Target, a YlxR domain-containing protein: MAQKRKIPQRKCIVTNEMRPKKELIRIVRTKEGDVFVDETGKKNGRGAYLSKDREVIDKAEKTGALNRQFNAEIEPAIYEELRQIADGTKHAK

Starting antibody Fv, numbered sequentially along each chain: VH: QITLKESGPTLVKPTQTLTLTCTFSGFSLDTGAMTVSWIRQPPGKALEWLALIGQKDIKDNNPSLKSRLTVTKDTSKNQVVLTMTNMDPVDTATYYCARSDSHDTFDYWGQGTLVTVSS VL: DIQMTQSPSSLSTSVGDRVTITCRASQGIEKFVAWYQQKPGKAPKLLIYEASTLQSGVASRFSGSGSGTDFTFTISSLQPEDVATYFCQQDELKPYTFGQGTKLEIK

Modelled complex:
């Protein structure tokens, strides 16, 4: 009987690298089409993942990686929130 | 009632540009994550997703065909148009347009149109 | 791109039998798998999305399960109208990709 589970990994949609989920920020699009940063991992909906890295977040905004992944417009406030988390200055919501 | 229907040429010569129109009714591309995709199926082979278009400026293409594909829309006519350049016999397939919602799966399909690429 | 490897490629069985078809993804895709039925000369019909959620209007004998990389589609009791080709599709990441299909026939 296996005692150790494989650490969950997800792809960062900018770097295309598989990383442990704890190294990524989850963004979620709900069934209603709304987009939120999901710090707890508990929001229902389709998830997309970005590395906790300011350069990655800047590139996501510049290239529209989240827009393509979600087929939706992404409010600028989402990127501001992501940058705060990557910089370690975001207080938990 | 939600419907989609493909129209355009059924025979194209190699190197020519294919233009297909999807005319749909019963829904709008102005809502949420609603999209229309183009998907093709070569005879006896798997489906291949080509491109999508949604609200505002939302578009995406299969990277393997990116330079060959353009997708546009005319919301006043409920139409989506696929343009595919430099057609080759390997592009012979049935071309479908299909709708997806926030689940990114294709819940309504057109009947498809067979496009043969032959000299 | 995420490859979807579907098995078996064809299956011949009897009315009333339980049918099982599998798909394996080349990388983890969570629950983001759909299953389609396609009859000759027709467009695909969505049966199941998000691995296990039945599309509205689809018969309850169809079901799906799995997560991660391994997914299963089941017909609990095969009916004559179920003769078709069945495809899985991943919608976790673009480009969306499809399995090659399983052709289902009745003996």
């Amino acid at each position: 009987m296996a005692q150790k589970r494989k650490i969950p990994q997800r792809k960062c949609i900018v770097t295309n690298e598989m990383r442990p989920k704890k190294e990524l920020i989850r963004i979620v699009r709900t069934k209603e089409g709304d987009v939120f940063v999901d710090e707890t991992g508990k929001k229902n909906g389709r998830g997309a993942y970005l590395s906790k890295d300011r350069e990655v977040i800047d590139k996501a905004e510049k290239t529209g990686a989240l827009n393509r992944q979600f087929n939706a417009e992404i409010e600028p406030a989402i990127y501001e929130e992501l940058r705060q988390i990557a910089d370690g200055t975001k207080h938990a919501k | 009632q939600i419907t989609l229907k493909e129209s355009g040429p059924t025979l194209v010569k190699p190197t020519q540009t294919l233009t297909l129109t999807c005319t749909f009714s019963g829904f709008s591309l102005d809502t949420g994550a609603m999209t229309v995709s183009w998907i093709r199926q070569p005879p006896g082979k798997a489906l291949e997703w080509l491109a999508l278009i949604g609200q505002k400026d939302i578009k995406d293409n299969n990277p393997s065909l990116k330079s060959r594909l353009t997708v546009t829309k005319d919301t006043s006519k409920n139409q989506v148009v696929l343009t595919m350049t430099n057609m080759d016999p390997v592009d012979t397939a049935t071309y479908y347009c299909a709708r997806s919602d926030s689940h990114d799966t294709f819940d309504y399909w057109g009947q498809g149109t067979l496009v043969t690429v032959s000299s | 791109d995420i490859q979807m490897t579907q098995s078996p490629s064809s299956l011949s069985t009897s009315v009333g039998d339980r049918v099982t078809i599998t798909c394996r993804a080349s990388q983890g895709i969570e629950k983001f798998v759909a299953w389609y039925q396609q009859k000759p000369g027709k467009a695909p019909k969505l049966l199941i999305y998000e691995a296990s959620t039945l599309q509205s209007g689809v018969a309850s004998r169809f079901s799906g399960s799995g997560s991660g990389t391994d997914f299963t589609f089941t017909i609990s009791s095969l009916q004559p109208e179920d003769v078709a080709t069945y495809f899985c599709q991943q919608d976790e990441l673009k480009p969306y990709t499809f399995g090659q299909g399983t052709k289902l026939e009745i003996k």

All structures and binding effects here came from computation rather than measurement.

## Mutant 1

The starting design, as parent sequence, received heavy-chain p.Asp57Lys/light-chain p.Glu30Ala. Asp57 had only grazed target Glu73, while Glu30 had formed a salt bridge with target Arg10 and a hydrogen bond with Tyr49. Introducing the pair sharply lowered predicted affinity. No reliable pose emerged, so the lost salt bridge was only a possible cause.

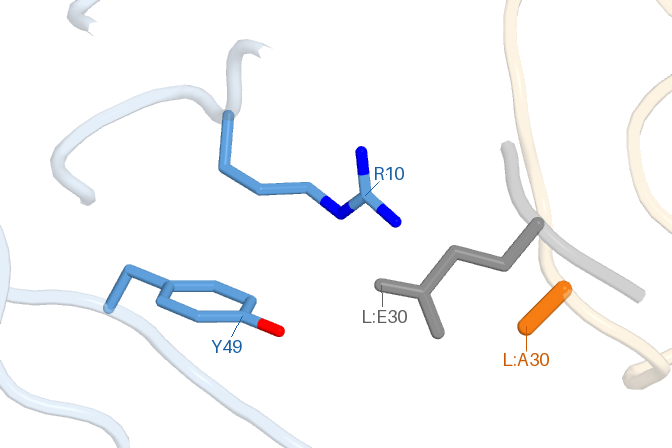
Light-chain p.Glu30Ala with target Arg10 and Tyr49, showing the old side chain in gray, the new in orange and the target in blue. These views use one predicted model apiece and draw its polar contacts as dashes; a bond that most other predictions lack is treated as absent in the text.

## Mutant 2

Heavy-chain p.Ser102Trp changed a CDR-H3 serine that had touched target Lys31, hydrogen-bonded to that residue's backbone and used its own backbone to bond with target Arg29. The modelled interface was better, and this mutant became the parent sequence. Tryptophan kept the Arg29 bond and lay against target Arg29, Lys31, Glu32, Gly33 and Ala72. Its broad ring probably buried surface that serine could not reach.

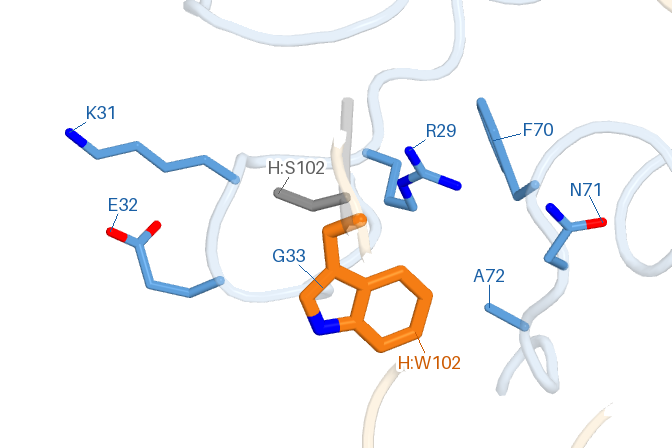
Heavy-chain p.Ser102Trp with target Arg29, Lys31, Glu32, Gly33 and Ala72.

## Mutant 3

Heavy-chain p.Trp102Pro/light-chain p.Phe32Tyr replaced that tryptophan and a CDR-L1 phenylalanine resting on target Arg46. Compared with the parent sequence, the pair was predicted to reduce affinity. Tyrosine still met Arg46, and proline kept the backbone bond to target Arg29, but its packing shrank to Lys31 alone. Lost coverage was the likelier cause, although the mutations were not separated.

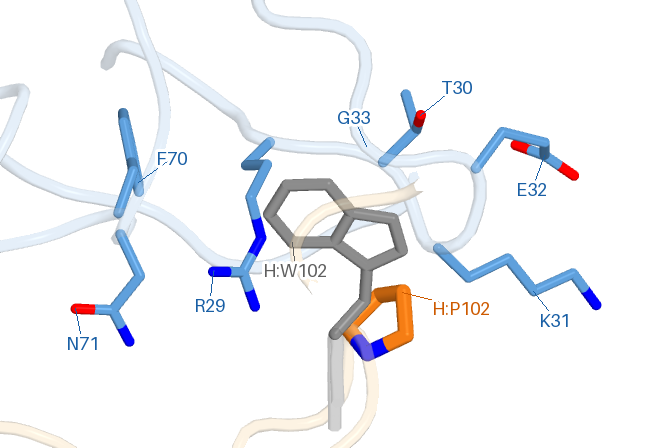
Heavy-chain p.Trp102Pro beside target residues Arg29 through Gly33.

## Mutant 4

In heavy-chain p.Gly32Lys/light-chain p.Asp91Tyr, the CDR-H1 glycine had made no lasting contact, whereas the CDR-L3 aspartate had held target Arg46 by a salt bridge and a backbone hydrogen bond. The pair appeared to leave predicted affinity higher, and both mutations were carried forward. Lysine reached target Gly33 and formed a salt bridge with Asp34, while tyrosine kept only the backbone bond. The lysine's contacts may have outweighed the lost bridge, but neither mutation was tested alone.

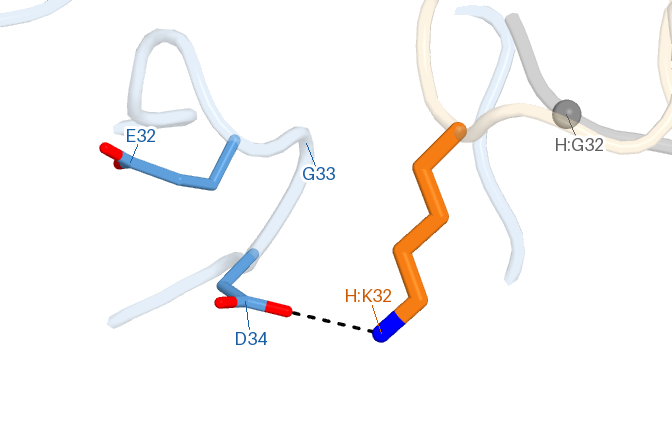
Heavy-chain p.Gly32Lys with target Glu32, Gly33 and Asp34.

## Mutant 5

Heavy-chain p.Leu52Tyr/light-chain p.Glu92Asp altered a CDR-H2 leucine lying against target Asn71 and a CDR-L3 glutamate whose backbone had bonded to target Arg46 and Gln69. Introducing them lowered computed affinity. Those contacts all survived, and tyrosine added a hydrogen bond to the backbone of target Arg68, so the contacts did not explain the decline.

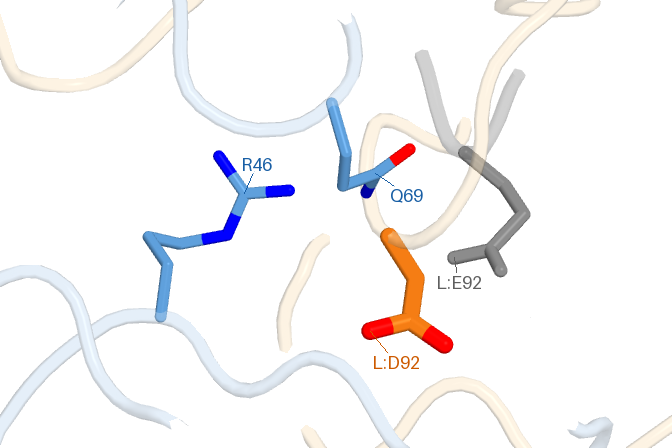
Light-chain p.Glu92Asp with target Arg46 and Gln69.

## Mutant 6

Heavy-chain p.Lys32Thr/p.Asp104Ser exchanged two charged residues: Lys32 had paired with target Asp34, and Asp104, in CDR-H3, with target Arg29 and Arg46. The predicted interface was worse than that of the parent sequence. Neither new residue held a steady contact, the pose shifted, and heavy-chain Trp102 lost its backbone bond to Arg29. The salt bridges had probably helped to position the loops.

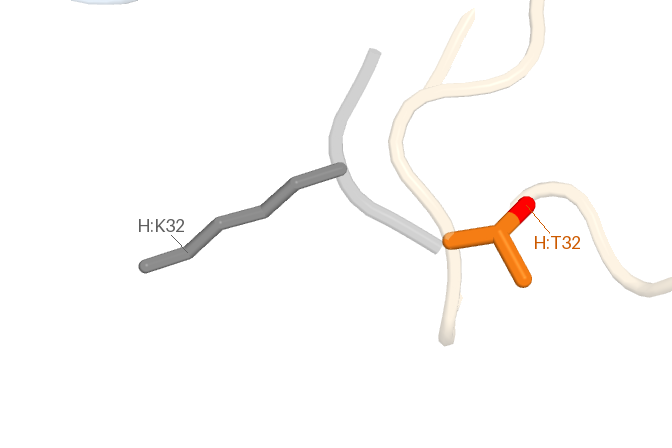
Heavy-chain p.Lys32Thr, with the old binder laid onto the new pose and no target residue near enough to draw.

## Mutant 7

Next came heavy-chain p.Thr35Arg/light-chain p.Lys94Leu. Thr35, in CDR-H1, had touched target Asn71, and Lys94, in CDR-L3, had hydrogen-bonded to Asn71 and the backbone of target Arg68. The pair was predicted to reduce affinity greatly. In a shifted pose, leucine made neither bond, and the new arginine sat near target Arg29 and Arg46. Charge repulsion and lost hydrogen bonds could both have contributed.

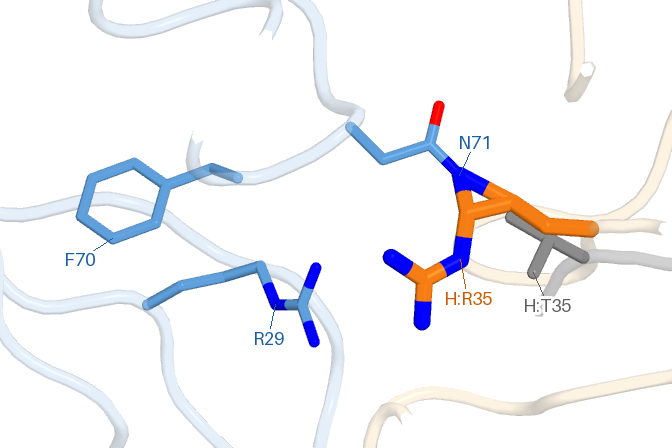
Heavy-chain p.Thr35Arg with target Arg29, Phe70 and Asn71.

## Mutant 8

Heavy-chain p.Trp102Asp revisited the tryptophan, which in this parent sequence lay on target Lys31 and bonded through its backbone to Arg29. The mutation seemed to leave modelled affinity lower. Aspartate retained both contacts but gained no salt bridge, despite its basic neighbours. Partly burying a charge without a partner is costly, which may have made it a poor substitute for a large nonpolar ring.

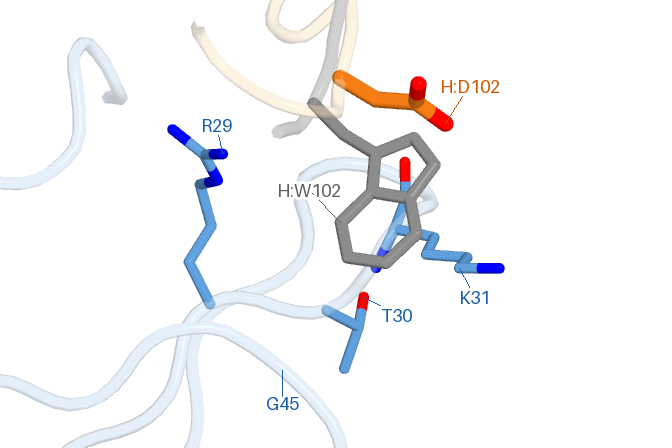
Heavy-chain p.Trp102Asp with target Arg29, Thr30, Lys31 and Gly45.

## Mutant 9

Heavy-chain p.His103Trp enlarged a CDR-H3 residue that had no persistent target contact in the parent sequence. Introducing it lowered expected affinity. The new ring only brushed target Arg29 and Arg46, so the extra bulk apparently bought little, though the contacts gave no clear reason for a loss.

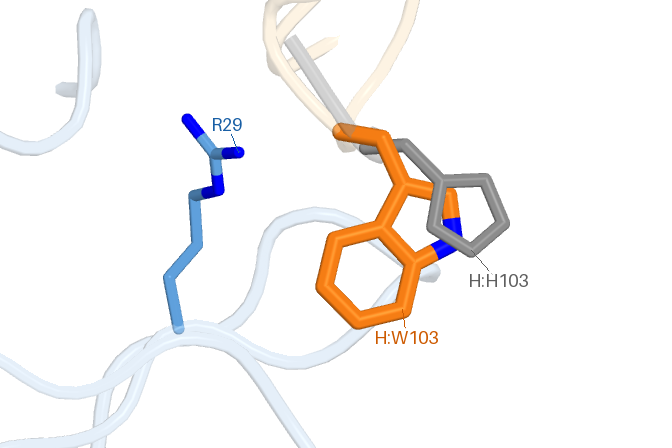
Heavy-chain p.His103Trp with target Arg29.

## Mutant 10

Heavy-chain p.Asp104Tyr changed only the aspartate bridging target Arg29 and Arg46. The computed interface was far worse than that of the parent sequence. Tyrosine lay against both arginines and hydrogen-bonded to Arg29 and the backbone of target Phe70, but both salt bridges vanished, as did the backbone bond from heavy-chain Trp102. Added neutral contacts apparently could not replace a compact negative charge between two positive ones.

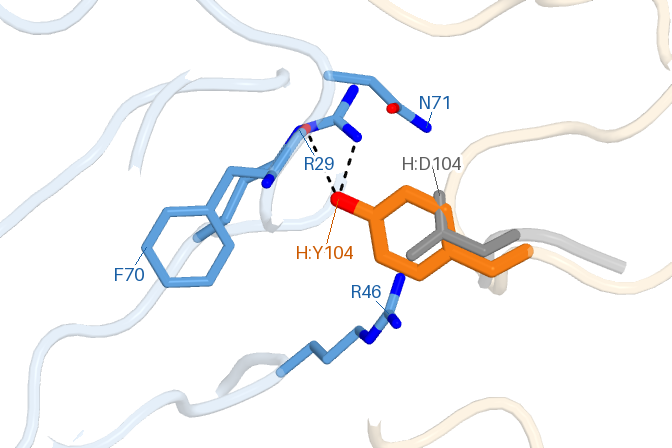
Heavy-chain p.Asp104Tyr with target Arg29, Arg46, Phe70 and Asn71.

## Mutant 11

Light-chain p.Glu30Phe/p.Phe32Gln altered CDR-L1, where Glu30 had paired with target Arg10 and Phe32 had leaned on target Arg46. Compared with the parent sequence, the mutant was predicted roughly to preserve affinity, and it was not carried forward. Phe30 only skimmed Arg10 and Gln32 made no stable contact, while light-chain Tyr96 gained a hydrogen bond to target Asn71. Either the old contacts mattered little or the new bond offset their loss.

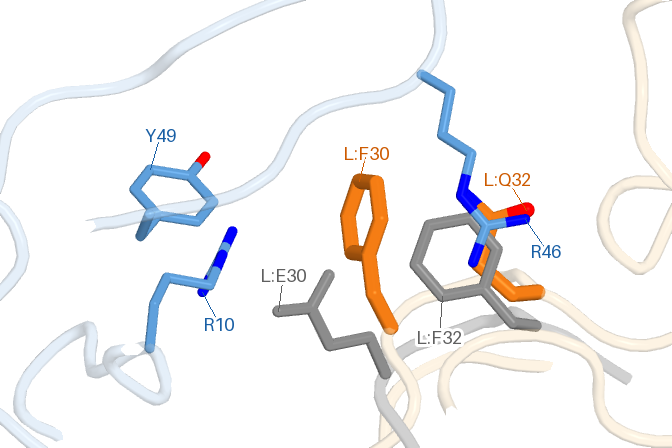
Light-chain p.Glu30Phe/p.Phe32Gln with target Arg10, Arg46 and Tyr49.

## Mutant 12

Heavy-chain p.Asp104Ser/light-chain p.Tyr91Ile replaced the aspartate between target Arg29 and Arg46, and a tyrosine whose backbone had bonded to Arg46. The pair appeared to leave predicted affinity lower. Isoleucine kept the backbone bond, but serine scarcely reached either arginine. The missing salt bridges were the likely cause, in keeping with the other mutants that lacked Asp104.

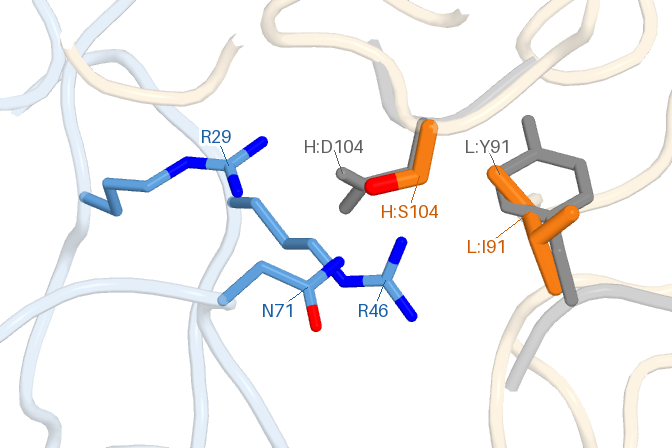
Heavy-chain p.Asp104Ser/light-chain p.Tyr91Ile with target Arg29, Arg46 and Asn71.

## Mutant 13

Light-chain p.Tyr91Glu changed the same tyrosine, whose only contact had been its backbone bond to target Arg46. Introducing glutamate lowered modelled affinity. It kept that bond and added both packing and a salt bridge with Arg46, so the contacts did not account for the result. A new charge pair need not repay the cost of shedding water and fixing a flexible side chain.

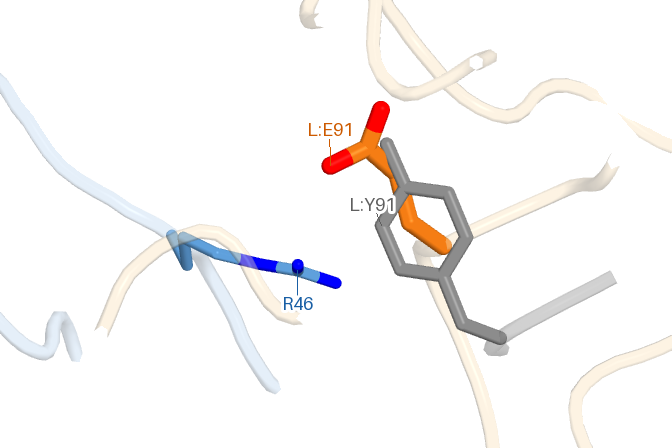
Light-chain p.Tyr91Glu with target Arg46.

## Mutant 14

Heavy-chain p.Trp102Leu put an aliphatic side chain in place of the ring on target Lys31. The predicted interface was about equal to that of the parent sequence, which was retained. Leucine kept the backbone bond to target Arg29 and settled against Glu32 instead. Taken with serine, proline and aspartate, this suggested that the position rewarded hydrophobic bulk, aromatic or not.

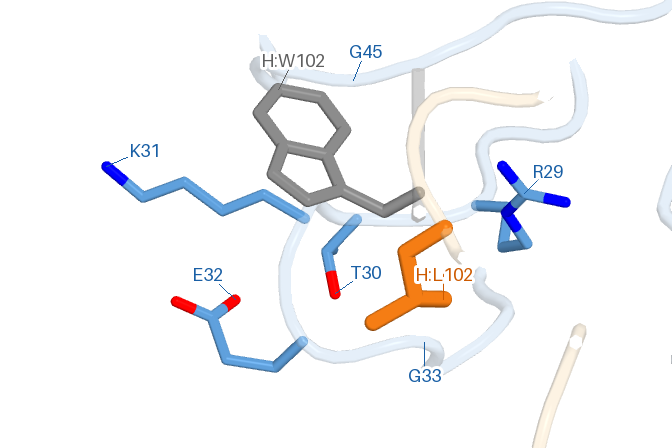
Heavy-chain p.Trp102Leu beside target residues Arg29 through Gly33.

## Mutant 15

Heavy-chain p.Ala33Leu lengthened a CDR-H1 side chain that had touched target Arg29. It was predicted to enhance affinity and joined the parent sequence. Leucine kept that contact and extended to target Gly33, while heavy-chain Lys56 regained a contact with target Glu73. Glycine leaves the backbone accessible, and leucine probably covered surface there that alanine had left open.

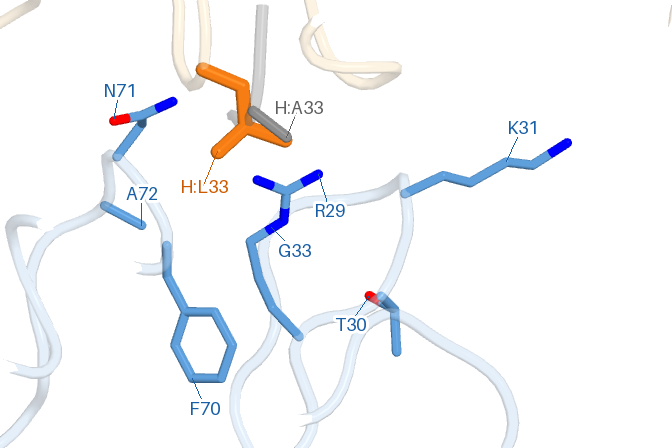
Heavy-chain p.Ala33Leu with target Arg29, Gly33 and nearby residues.

## Mutant 16

Heavy-chain p.Leu33Lys/light-chain p.Phe32Gln replaced the leucine on target Arg29 and Gly33, and the phenylalanine on target Arg46. The pair seemed to leave computed affinity lower. Lysine bonded to Arg29 through its backbone and lay against target Glu32, glutamine hardly met Arg46, and heavy-chain Asp60 lost a salt bridge to target Arg68. Because Mutant 11 had tolerated the glutamine, suspicion fell on trading nonpolar packing for a positive charge near Arg29.

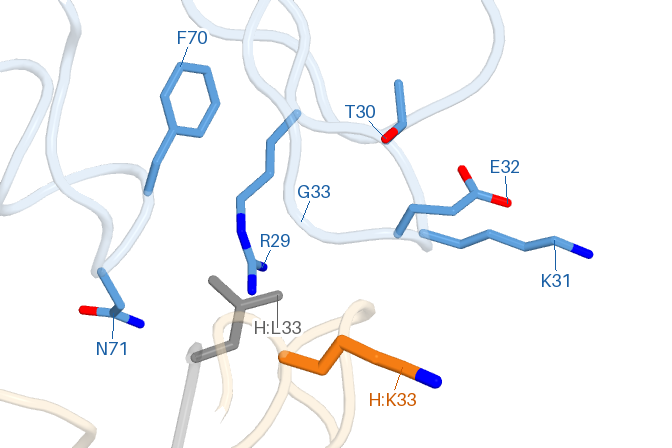
Heavy-chain p.Leu33Lys beside target residues Arg29 through Gly33.

## Mutant 17

Light-chain p.Glu30Tyr changed a glutamate that by then only grazed target Arg10 and Tyr49. Introducing it lowered predicted affinity. Tyrosine found no lasting contact. Lost long-range attraction was possible, but Mutant 11 had tolerated phenylalanine here, so the reason remained unclear.

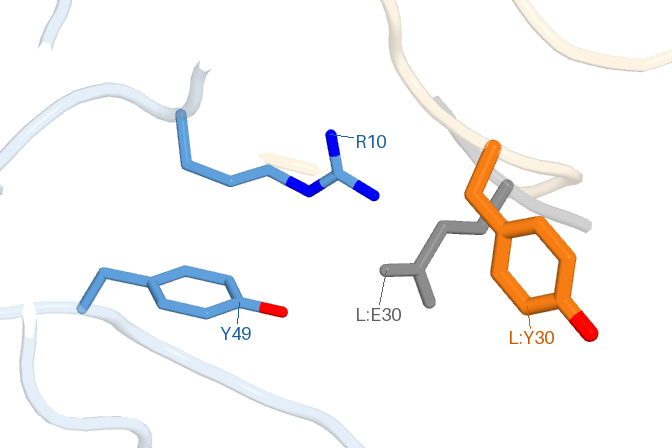
Light-chain p.Glu30Tyr with target Arg10 and Tyr49.

## Mutant 18

Light-chain p.Tyr91Asp/p.Glu92Ser restored the starting aspartate and shortened its neighbour. Both old residues had bonded through their backbones to target Arg46, and Glu92 also to target Gln69. The modelled interface was better than that of the parent sequence, and both mutations were kept. Asp91 added a salt bridge to its backbone bond, Ser92 retained only the Gln69 bond, and the backbones of heavy-chain His103 and light-chain Lys94 gained bonds to Arg46 and Gln69, respectively. Glutamate at position 91 had also formed a bridge yet fared poorly, so aspartate's shorter reach or the removal of the adjacent negative charge may have mattered.

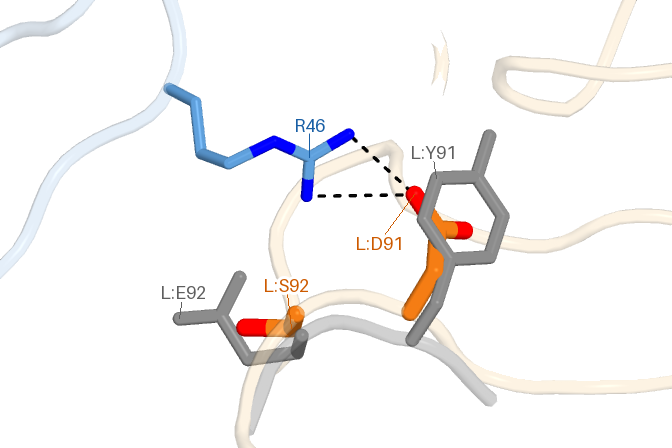
Light-chain p.Tyr91Asp/p.Glu92Ser with target Arg46.

## The resulting design

Mutant 18 was the best overall, with a confidently modelled interface and a predicted ranking far above the start. It differed from the start by heavy-chain p.Gly32Lys/p.Ala33Leu/p.Ser102Trp and light-chain p.Glu92Ser.

Its sequence: VH: QITLKESGPTLVKPTQTLTLTCTFSGFSLDTKLMTVSWIRQPPGKALEWLALIGQKDIKDNNPSLKSRLTVTKDTSKNQVVLTMTNMDPVDTATYYCARSDWHDTFDYWGQGTLVTVSS VL: DIQMTQSPSSLSTSVGDRVTITCRASQGIEKFVAWYQQKPGKAPKLLIYEASTLQSGVASRFSGSGSGTDFTFTISSLQPEDVATYFCQQDSLKPYTFGQGTKLEIK

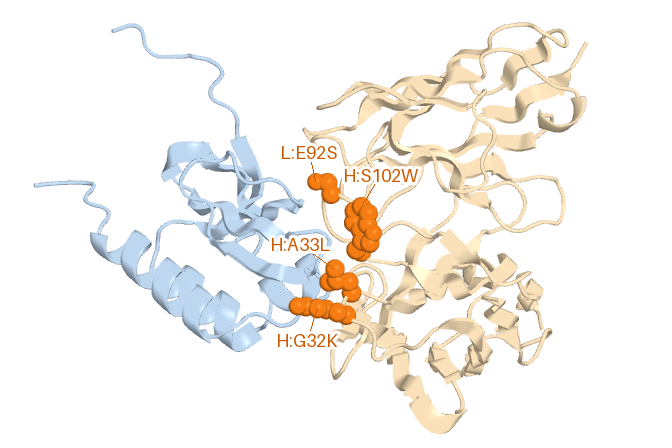
The whole final complex, with the target pale blue, the binder pale orange and side chains that differ from the start as orange spheres.

The predictions favored short acidic side chains facing target Arg29 and Arg46: above all heavy-chain Asp104, which bridged both, and also light-chain Asp91 when accompanied by Ser92. Along target Arg29 to Gly33, they favored hydrophobic bulk, with tryptophan or leucine at heavy-chain 102 and leucine at heavy-chain 33. Support for heavy-chain Lys32 came only from double mutants, and its salt bridge was absent from the final model. Around target Arg68 to Asn71, the best design kept packing from heavy-chain Thr35 and Leu52 and hydrogen bonds from light-chain Lys94.

The predictions argued against replacing heavy-chain Asp104, placing a small or acidic residue at heavy-chain 102, or using tryptophan at heavy-chain 103, glutamate at light-chain 91 or tyrosine at light-chain 30. More tentatively, they disfavored positive charges at heavy-chain 33 and 35, close to the target's arginines.